The target is a UPF0029 domain-containing protein from Methylotenera sp., possibly a single domain of it.

Target sequence: MALDAAKIGDFVEMQTVQLTIDYKQMDYLTRVLAKCNGTIVDKAFKERIDLLVTLPANEVESFLSRFAL

Starting nanobody, numbered sequentially along the chain: QVQLQESGGGLVQAGGSLRLSCAASGRTFSSYNMGWFRQAPGKEREFVATILRLNGGTYYTDSVKGRFTISRDNAKNTVYLQMNSLKPDDTAVYYCAASRIWNQRYSLEGLVDYWGQGTQVTVSS

The two are predicted to dock like this:
Amino acid sequence: MALDAAKIGDFVEMQTVQLTIDYKQMDYLTRVLAKCNGTIVDKAFKERIDLLVTLPANEVESFLSRFAL
Amino acid sequence: QVQLQESGGGLVQAGGSLRLSCAASGRTFSSYNMGWFRQAPGKEREFVATILRLNGGTYYTDSVKGRFTISRDNAKNTVYLQMNSLKPDDTAVYYCAASRIWNQRYSLEGLVDYWGQGTQVTVSS
Repeated sequence: MALDAAKIGDFVEMQTVQLTIDYKQMDYLTRVLAKCNGTIVDKAFKERIDLLVTLPANEVESFLSRFAL
Repeated sequence: QVQLQESGGGLVQAGGSLRLSCAASGRTFSSYNMGWFRQAPGKEREFVATILRLNGGTYYTDSVKGRFTISRDNAKNTVYLQMNSLKPDDTAVYYCAASRIWNQRYSLEGLVDYWGQGTQVTVSS
């Protein structure tokens, strides 16, 4: 079988978001990021958790709507 | 909970410099990303610069890169915008902004939690 198309993953514009959450939200955020194909790129554990995340541009508004409360 | 007051605006000739200050009062200045927006007459308010709370990272709109520098002094609860090589197109009311959430591609006004009242910057040719 000829390789008629390289198995190239979709090129998706990724965007960076900075937000702060409570410790009790961490598991929920992790699940939401997994569904949005996002990742945590930096974090700081203080009174609350500061996060820097990346996720596809088309998922950012949905993601923020879940955590803008 | 947070009140923001800009200062340092004024009239300056093209090529000149100004430093804007934004003093914050209220509880936790260090809990917010700080930034500047501007609004020229007849235009929508636009993002200028942000400094992130997490890592101190700075982001700028393309038209000001290399000319403007944002910085913060957490001890004084103050954020600054150093504006060099000013152009007539920089004429606008400049607003200080504080936000808990920031998005790199969309520096959206809807994410801003607190706005200052604005300070006028006028750059004459």

All structures and binding effects here are computed estimates that experiments would have to confirm.

The G110R variant is predicted to bind about the same as the starting nanobody, which serves as the running best. Neither glycine nor arginine at this CDR3 position yields a reliably modelled complex, so there are no contacts to interpret. The substitution is dropped.

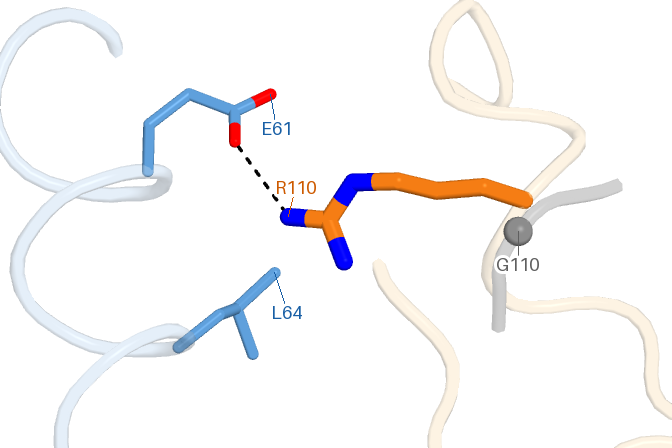
G110R is shown near target E61 and L64, with the old side chain gray, the new one orange and target residues blue. Throughout, dashed lines are the polar contacts of just the one model drawn; the text follows the consensus of the predictions, so the two can differ.

R53K, in CDR2, improves predicted affinity and gives a new running best. A well-defined complex now appears, with binder K53 resting against target Q18, hydrogen bonding to T20 and forming a salt bridge with D50. Both side chains are positive, so lysine's smaller tip probably fits this polar patch better than arginine's broad guanidinium group.

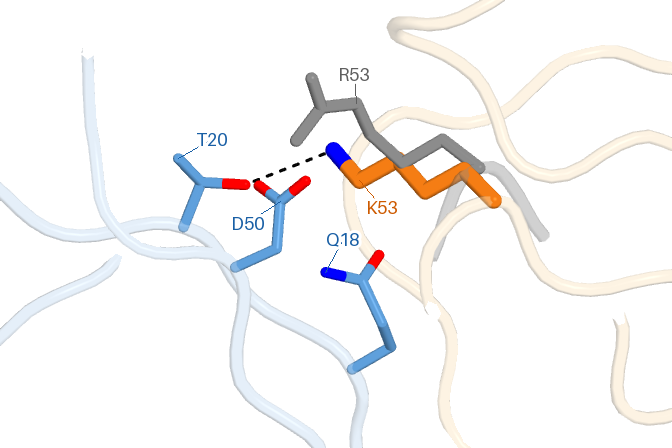
R53K is shown with target Q18, T20 and D50.

With K53R and R105Y, predicted binding goes down, and neither is kept. The pair removes the lysine just gained, along with CDR3 residue R105, which pairs with target E13 and leans on Q15. The binder's placement becomes uncertain again. Returning to arginine at 53 could explain this, though the tyrosine may contribute.

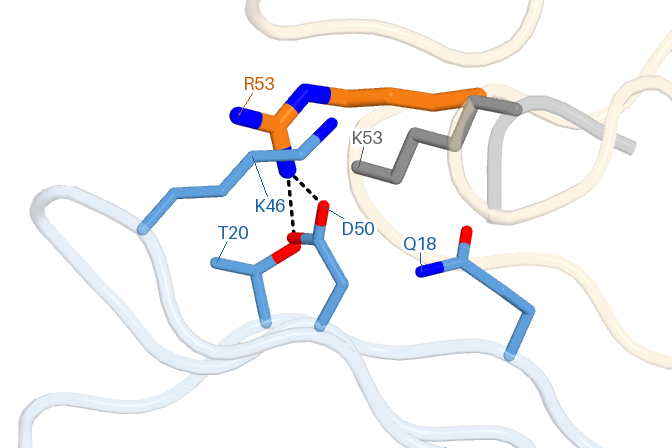
K53R is shown with target Q18, T20, K46 and D50.

The computed effect of W102Y with R105Y is detrimental, and both are discarded. In the running best, binder W102 lies against target T16 and makes a backbone hydrogen bond with Q18, on a strand. Tyrosine could keep that bond in principle, but the variant has no dependable binding mode. The smaller ring or the loss of binder R105's salt bridge could be responsible.

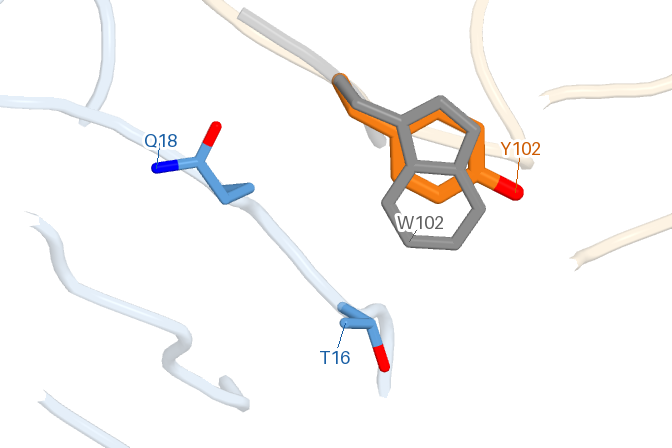
W102Y is shown with target T16 and Q18.

G110R, tried now with K53 in place, is predicted to bind about as well as the running best. Binder G110 has no lasting contact, whereas arginine reaches target E61 for a salt bridge. Meanwhile, CDR2 residue N55 loses its hydrogen bond to target D42. The gain and loss may cancel, and G110 stays.

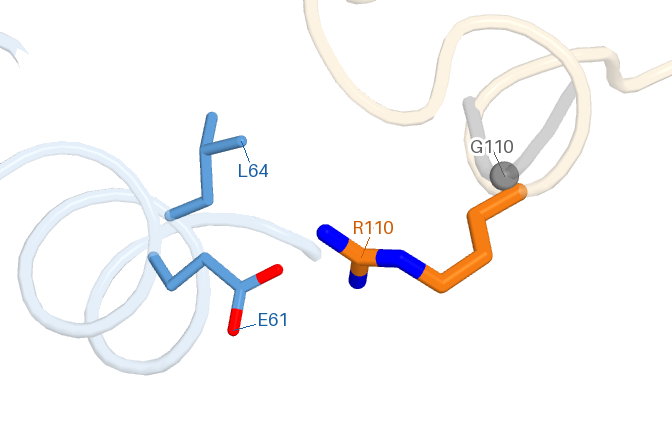
G110R is shown near target E61 and L64, with the old binder laid onto the new pose.

The binder with I101V and R105L roughly matches the running best in predicted binding and is not adopted. In CDR3, V101 retains isoleucine's contact with target A68 and also touches L64 on the helical surface. Binder L105 still lies against target E13 and Q15 but cannot form a salt bridge, which suggests that this charge pair is dispensable.

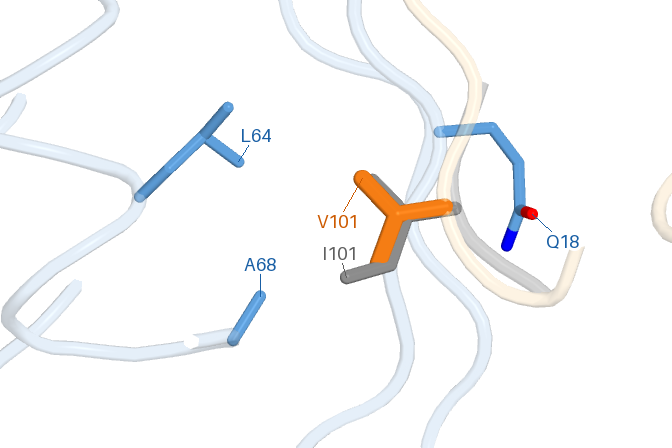
I101V is shown with target Q18, L64 and A68.

The W102H, N103S, Q104H variant is a weaker predicted binder than the running best and is set aside. The original CDR3 stretch follows a target strand: binder W102 and Q104 make backbone hydrogen bonds with Q18 and T16, while N103 bonds to Q15 and touches V17. The variant cannot be placed reliably, perhaps because the new side chains no longer support this alignment.

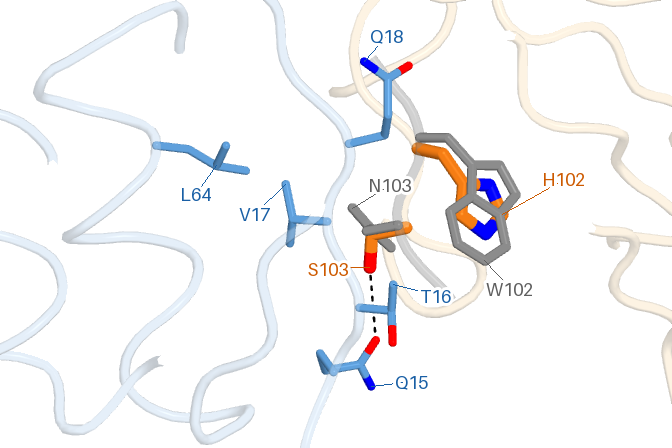
W102H and N103S are shown with target Q15, T16, V17, Q18 and L64.

N103L with R105G improves predicted affinity, and both enter the running best. Binder L103 gives up asparagine's hydrogen bond to target Q15 but nestles against V17 and V60, hydrophobic residues from a strand and a helix. Binder G105 loses the contacts with target E13 and Q15. Burying leucine is the likelier benefit, although glycine may also help the loop bend.

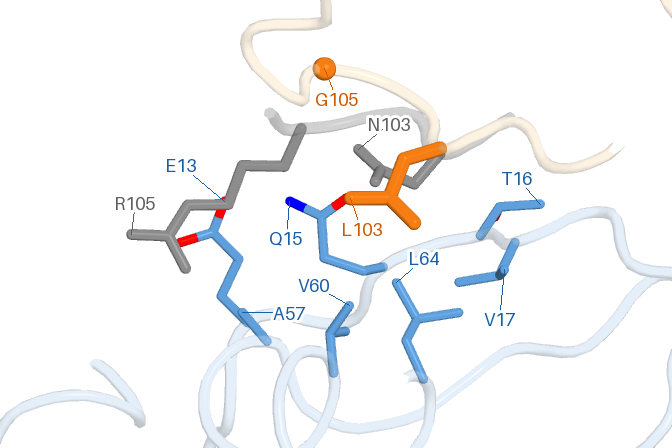
N103L and R105G are shown with target E13, Q15, V17 and V60.

With K53S and I101M, predicted binding falls sharply, so neither carries forward. Serine is short and uncharged, a poor replacement for binder K53 against target Q18, T20 and D50. Methionine puts a longer, more flexible chain where binder I101 meets target L64. Either could explain why no clear complex emerges.

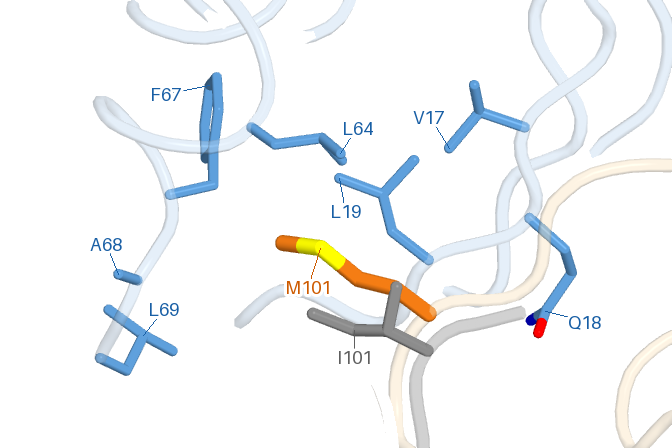
I101M is shown with target V17, L64, F67 and A68.

The modelled effect of L54I with W102A is strongly detrimental, and the pair is rejected. Binder L54, in CDR2, sits against target D42, K43, A44, D50, L51 and L52, while binder W102 lies against and bonds to target Q18. The variant has no trustworthy placement. Removing the tryptophan ring is the more drastic change chemically, but this pair cannot separate the effects.

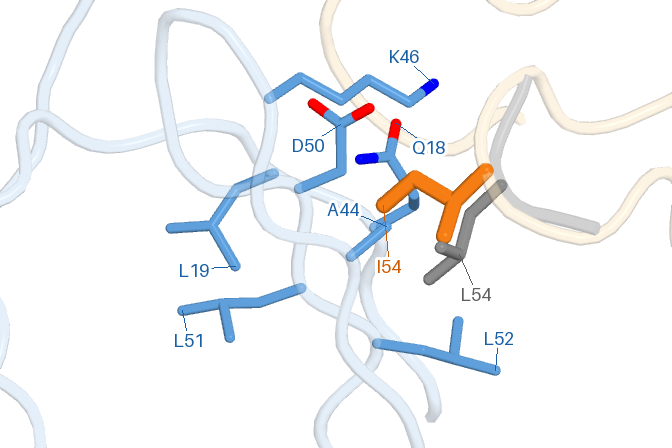
L54I is shown near target A44, D50, L51 and L52, with the variant laid onto the earlier design's pose.

The K53Y, N55E, I101V variant is predicted to bind much more weakly than the running best and is dropped. Tyrosine removes binder K53's charge near target D50, and glutamate puts a negative charge where binder N55 hydrogen bonds to target D42. Both seem ill suited to this acidic patch, and the complex becomes uncertain. Valine at 101, tolerated earlier, is less suspect.

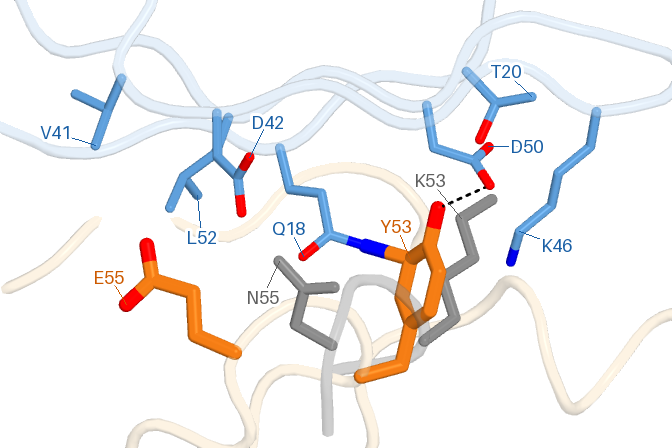
K53Y and N55E are shown with target Q18, T20, D42 and D50.

The binder with L54I and G57R is predicted to outbind the running best and replaces it. Binder I54 keeps leucine's contacts, pointing to W102A as the main problem in the earlier pairing. In CDR2, R57 replaces a glycine with no stable contact, lying against target L52 and D42 and forming a salt bridge with the latter. That is the probable gain, though CDR1 residue N33 also settles against target Q18.

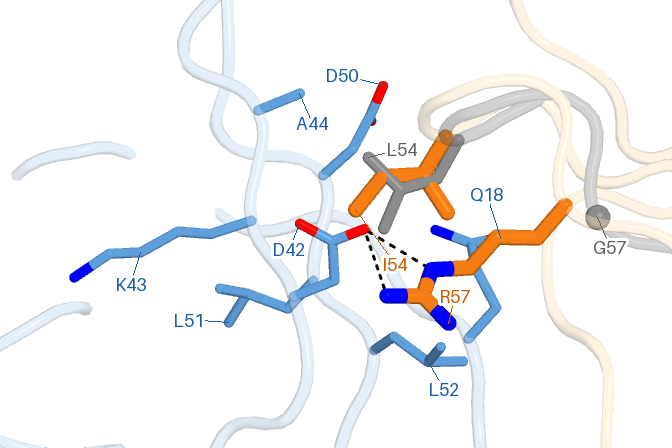
L54I and G57R are shown with target D42, A44, D50 and L52.

The L103I, L108S, G110R variant is a stronger predicted binder and becomes the running best. Binder L103 here touches target Q15 and V17, and isoleucine extends this to V60 and L64. Binder R110 pairs with target E61, while position 108 makes no lasting contact before or after. Since G110R alone changed little, a better hydrophobic fit at 103 is a plausible explanation.

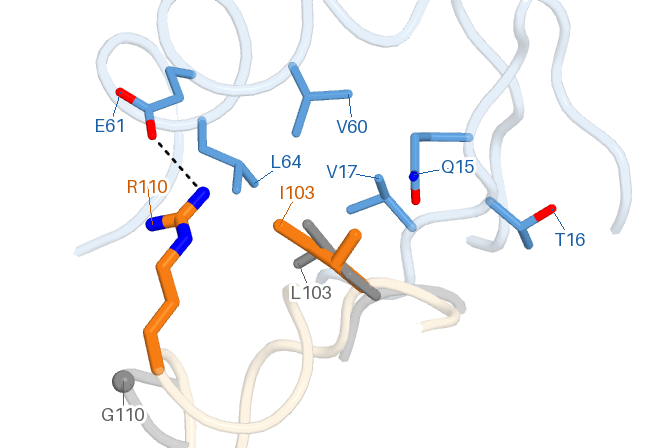
L103I and G110R are shown with target Q15, V17, V60, E61 and L64.

Together, I54L, I101V, Q104K and Y106G improve predicted affinity, and all are kept. Binder K104 retains the backbone pairing with target T16 and trades glutamine's other hydrogen bond there for one to Q15, involving the backbone. Binder L54 keeps the same neighbors, and position 106 remains without steady contacts. Binder L52 gains target Q18, while binder V101 and I103 lose target L64 and V17, respectively. These mixed shifts do not clearly explain the improvement.

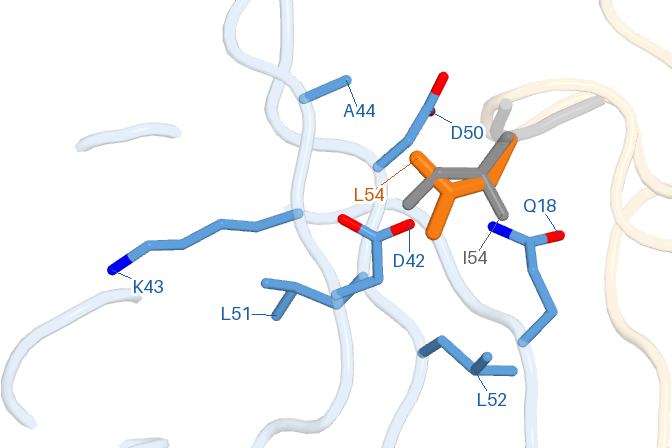
I54L is shown with target D42, K43, A44, D50, L51 and L52.

With N33Y and L54M, predicted binding drops steeply, and the running best stands. Binder N33 touches and hydrogen bonds to target Q18, a spot that a tyrosine ring may crowd. Methionine at 54 lacks the branching shared by leucine and isoleucine, both of which fit the target's strands. Either could account for the loss of a well-defined complex.

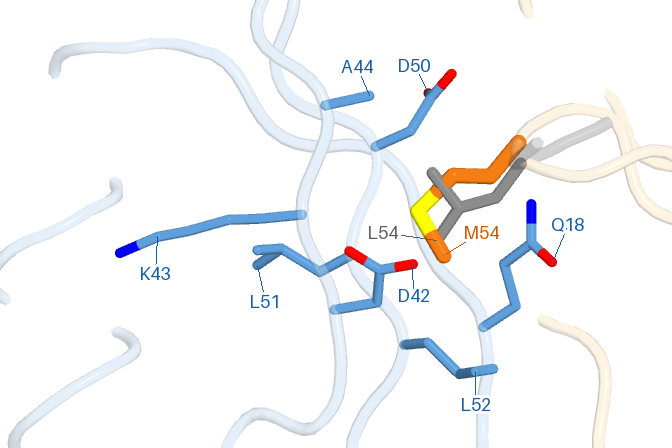
L54M is shown with target D42, A44, D50, L51 and L52.

The computed effect of N33H, Y59L and R100S is strongly detrimental, and none is retained. Binder Y59, in CDR2, only grazes target T16 and L52, and CDR3 residue R100 only grazes target Q18. Disturbing binder N33's hydrogen bond to that glutamine is a natural explanation for the now uncertain placement, although the other residues may help shape their loops.

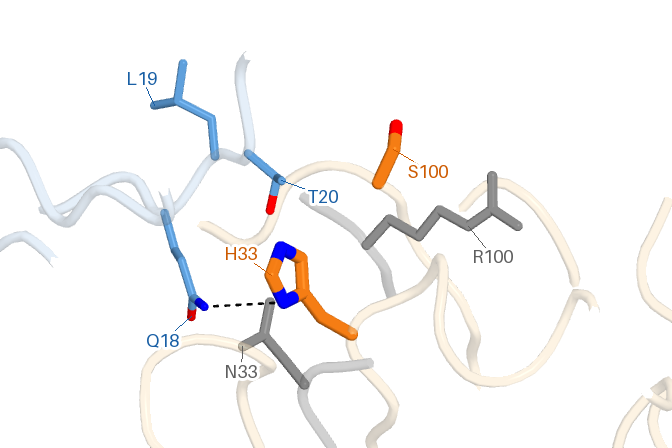
N33H and R100S are shown with target Q18, L19 and T20.

The K53R, R57G variant is predicted to bind far more weakly than the running best and is discarded. Binder R53 forms a salt bridge with target D50 but lacks lysine's contacts with Q18 and T20, and binder G57 gives up target D42 and L52. Binder N33 also packs less against target Q18, though binder I103 regains target V17. Arginine can evidently be accommodated at 53, but its salt bridge does not offset the combined losses.

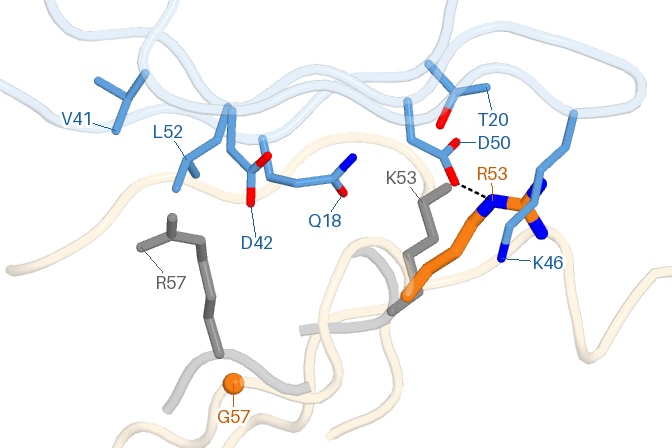
K53R and R57G are shown with target Q18, T20, D42, D50 and L52.

The binder with L52I and Y59N falls well short of the running best in predicted binding and is not kept. In CDR2, binder L52 rests against target Q18 and target L52, which isoleucine merely brushes, and binder N59 loses tyrosine's faint contacts. Binder N33, R57 and I103 lose packing against target Q18, D42 and L64, respectively, though I103 regains V17. These CDR2 side chains may therefore help seat the wider interface.

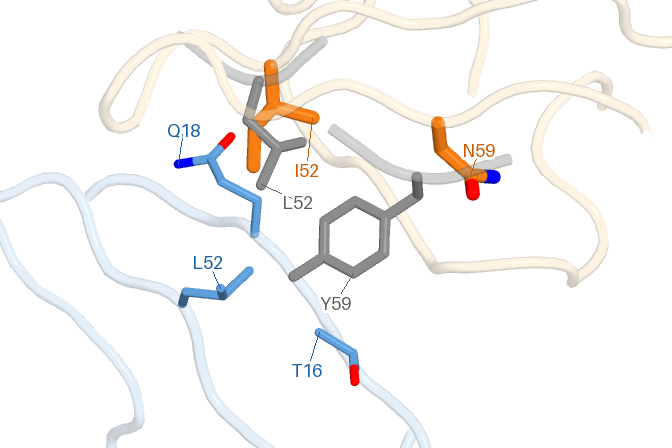
L52I and Y59N are shown with target T16, Q18 and L52.

The N33W variant is a much weaker predicted binder than the running best and is rejected. A bulky indole replaces the small amide that hydrogen bonds to target Q18, and no reliable complex remains. This lone substitution shows that binder position 33 is sensitive and, with the tyrosine and histidine variants, suggests there is little room for a ring.

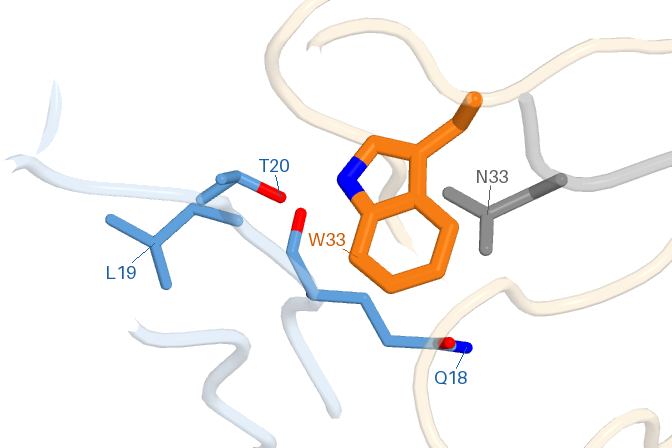
N33W is shown with target Q18, L19 and T20.

The best design overall carries R53K, G57R, I101V, N103I, Q104K, R105G, Y106G, L108S and G110R. It has a confidently modelled interface and is predicted to bind far better than the start.

Final sequence: QVQLQESGGGLVQAGGSLRLSCAASGRTFSSYNMGWFRQAPGKEREFVATILKLNGRTYYTDSVKGRFTISRDNAKNTVYLQMNSLKPDDTAVYYCAASRVWIKGGSSERLVDYWGQGTQVTVSS

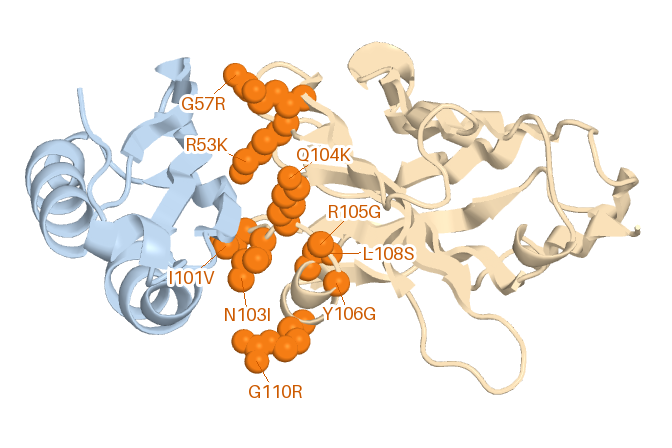
The final complex shows the target in pale blue, the binder in pale orange and side chains that differ from the start as orange spheres.

The predictions favor a binder that surrounds target Q18, using a small polar asparagine at 33, leucine at 52, lysine at 53 and tryptophan at 102. The lysine, which also hydrogen bonds to target T20, is the one substitution that improves predicted binding on its own. On the neighboring strands, the models favor leucine or isoleucine at binder position 54, with N55 and a positive R57 meeting target D42.

In CDR3, they favor backbone pairing of binder positions 102 and 104 with target Q18 and T16, a branched hydrophobic residue at 103 toward target V60 and L64, and valine or isoleucine at 101 against target A68. Salt bridges to target E13 and E61 seem optional.

The predictions argue against rings at binder position 33, smaller side chains at 102, replacing K53, negative charge near target D42, and changing binder L52 and Y59 together. Most of these cautions rest on combined substitutions, so individual blame remains an inference.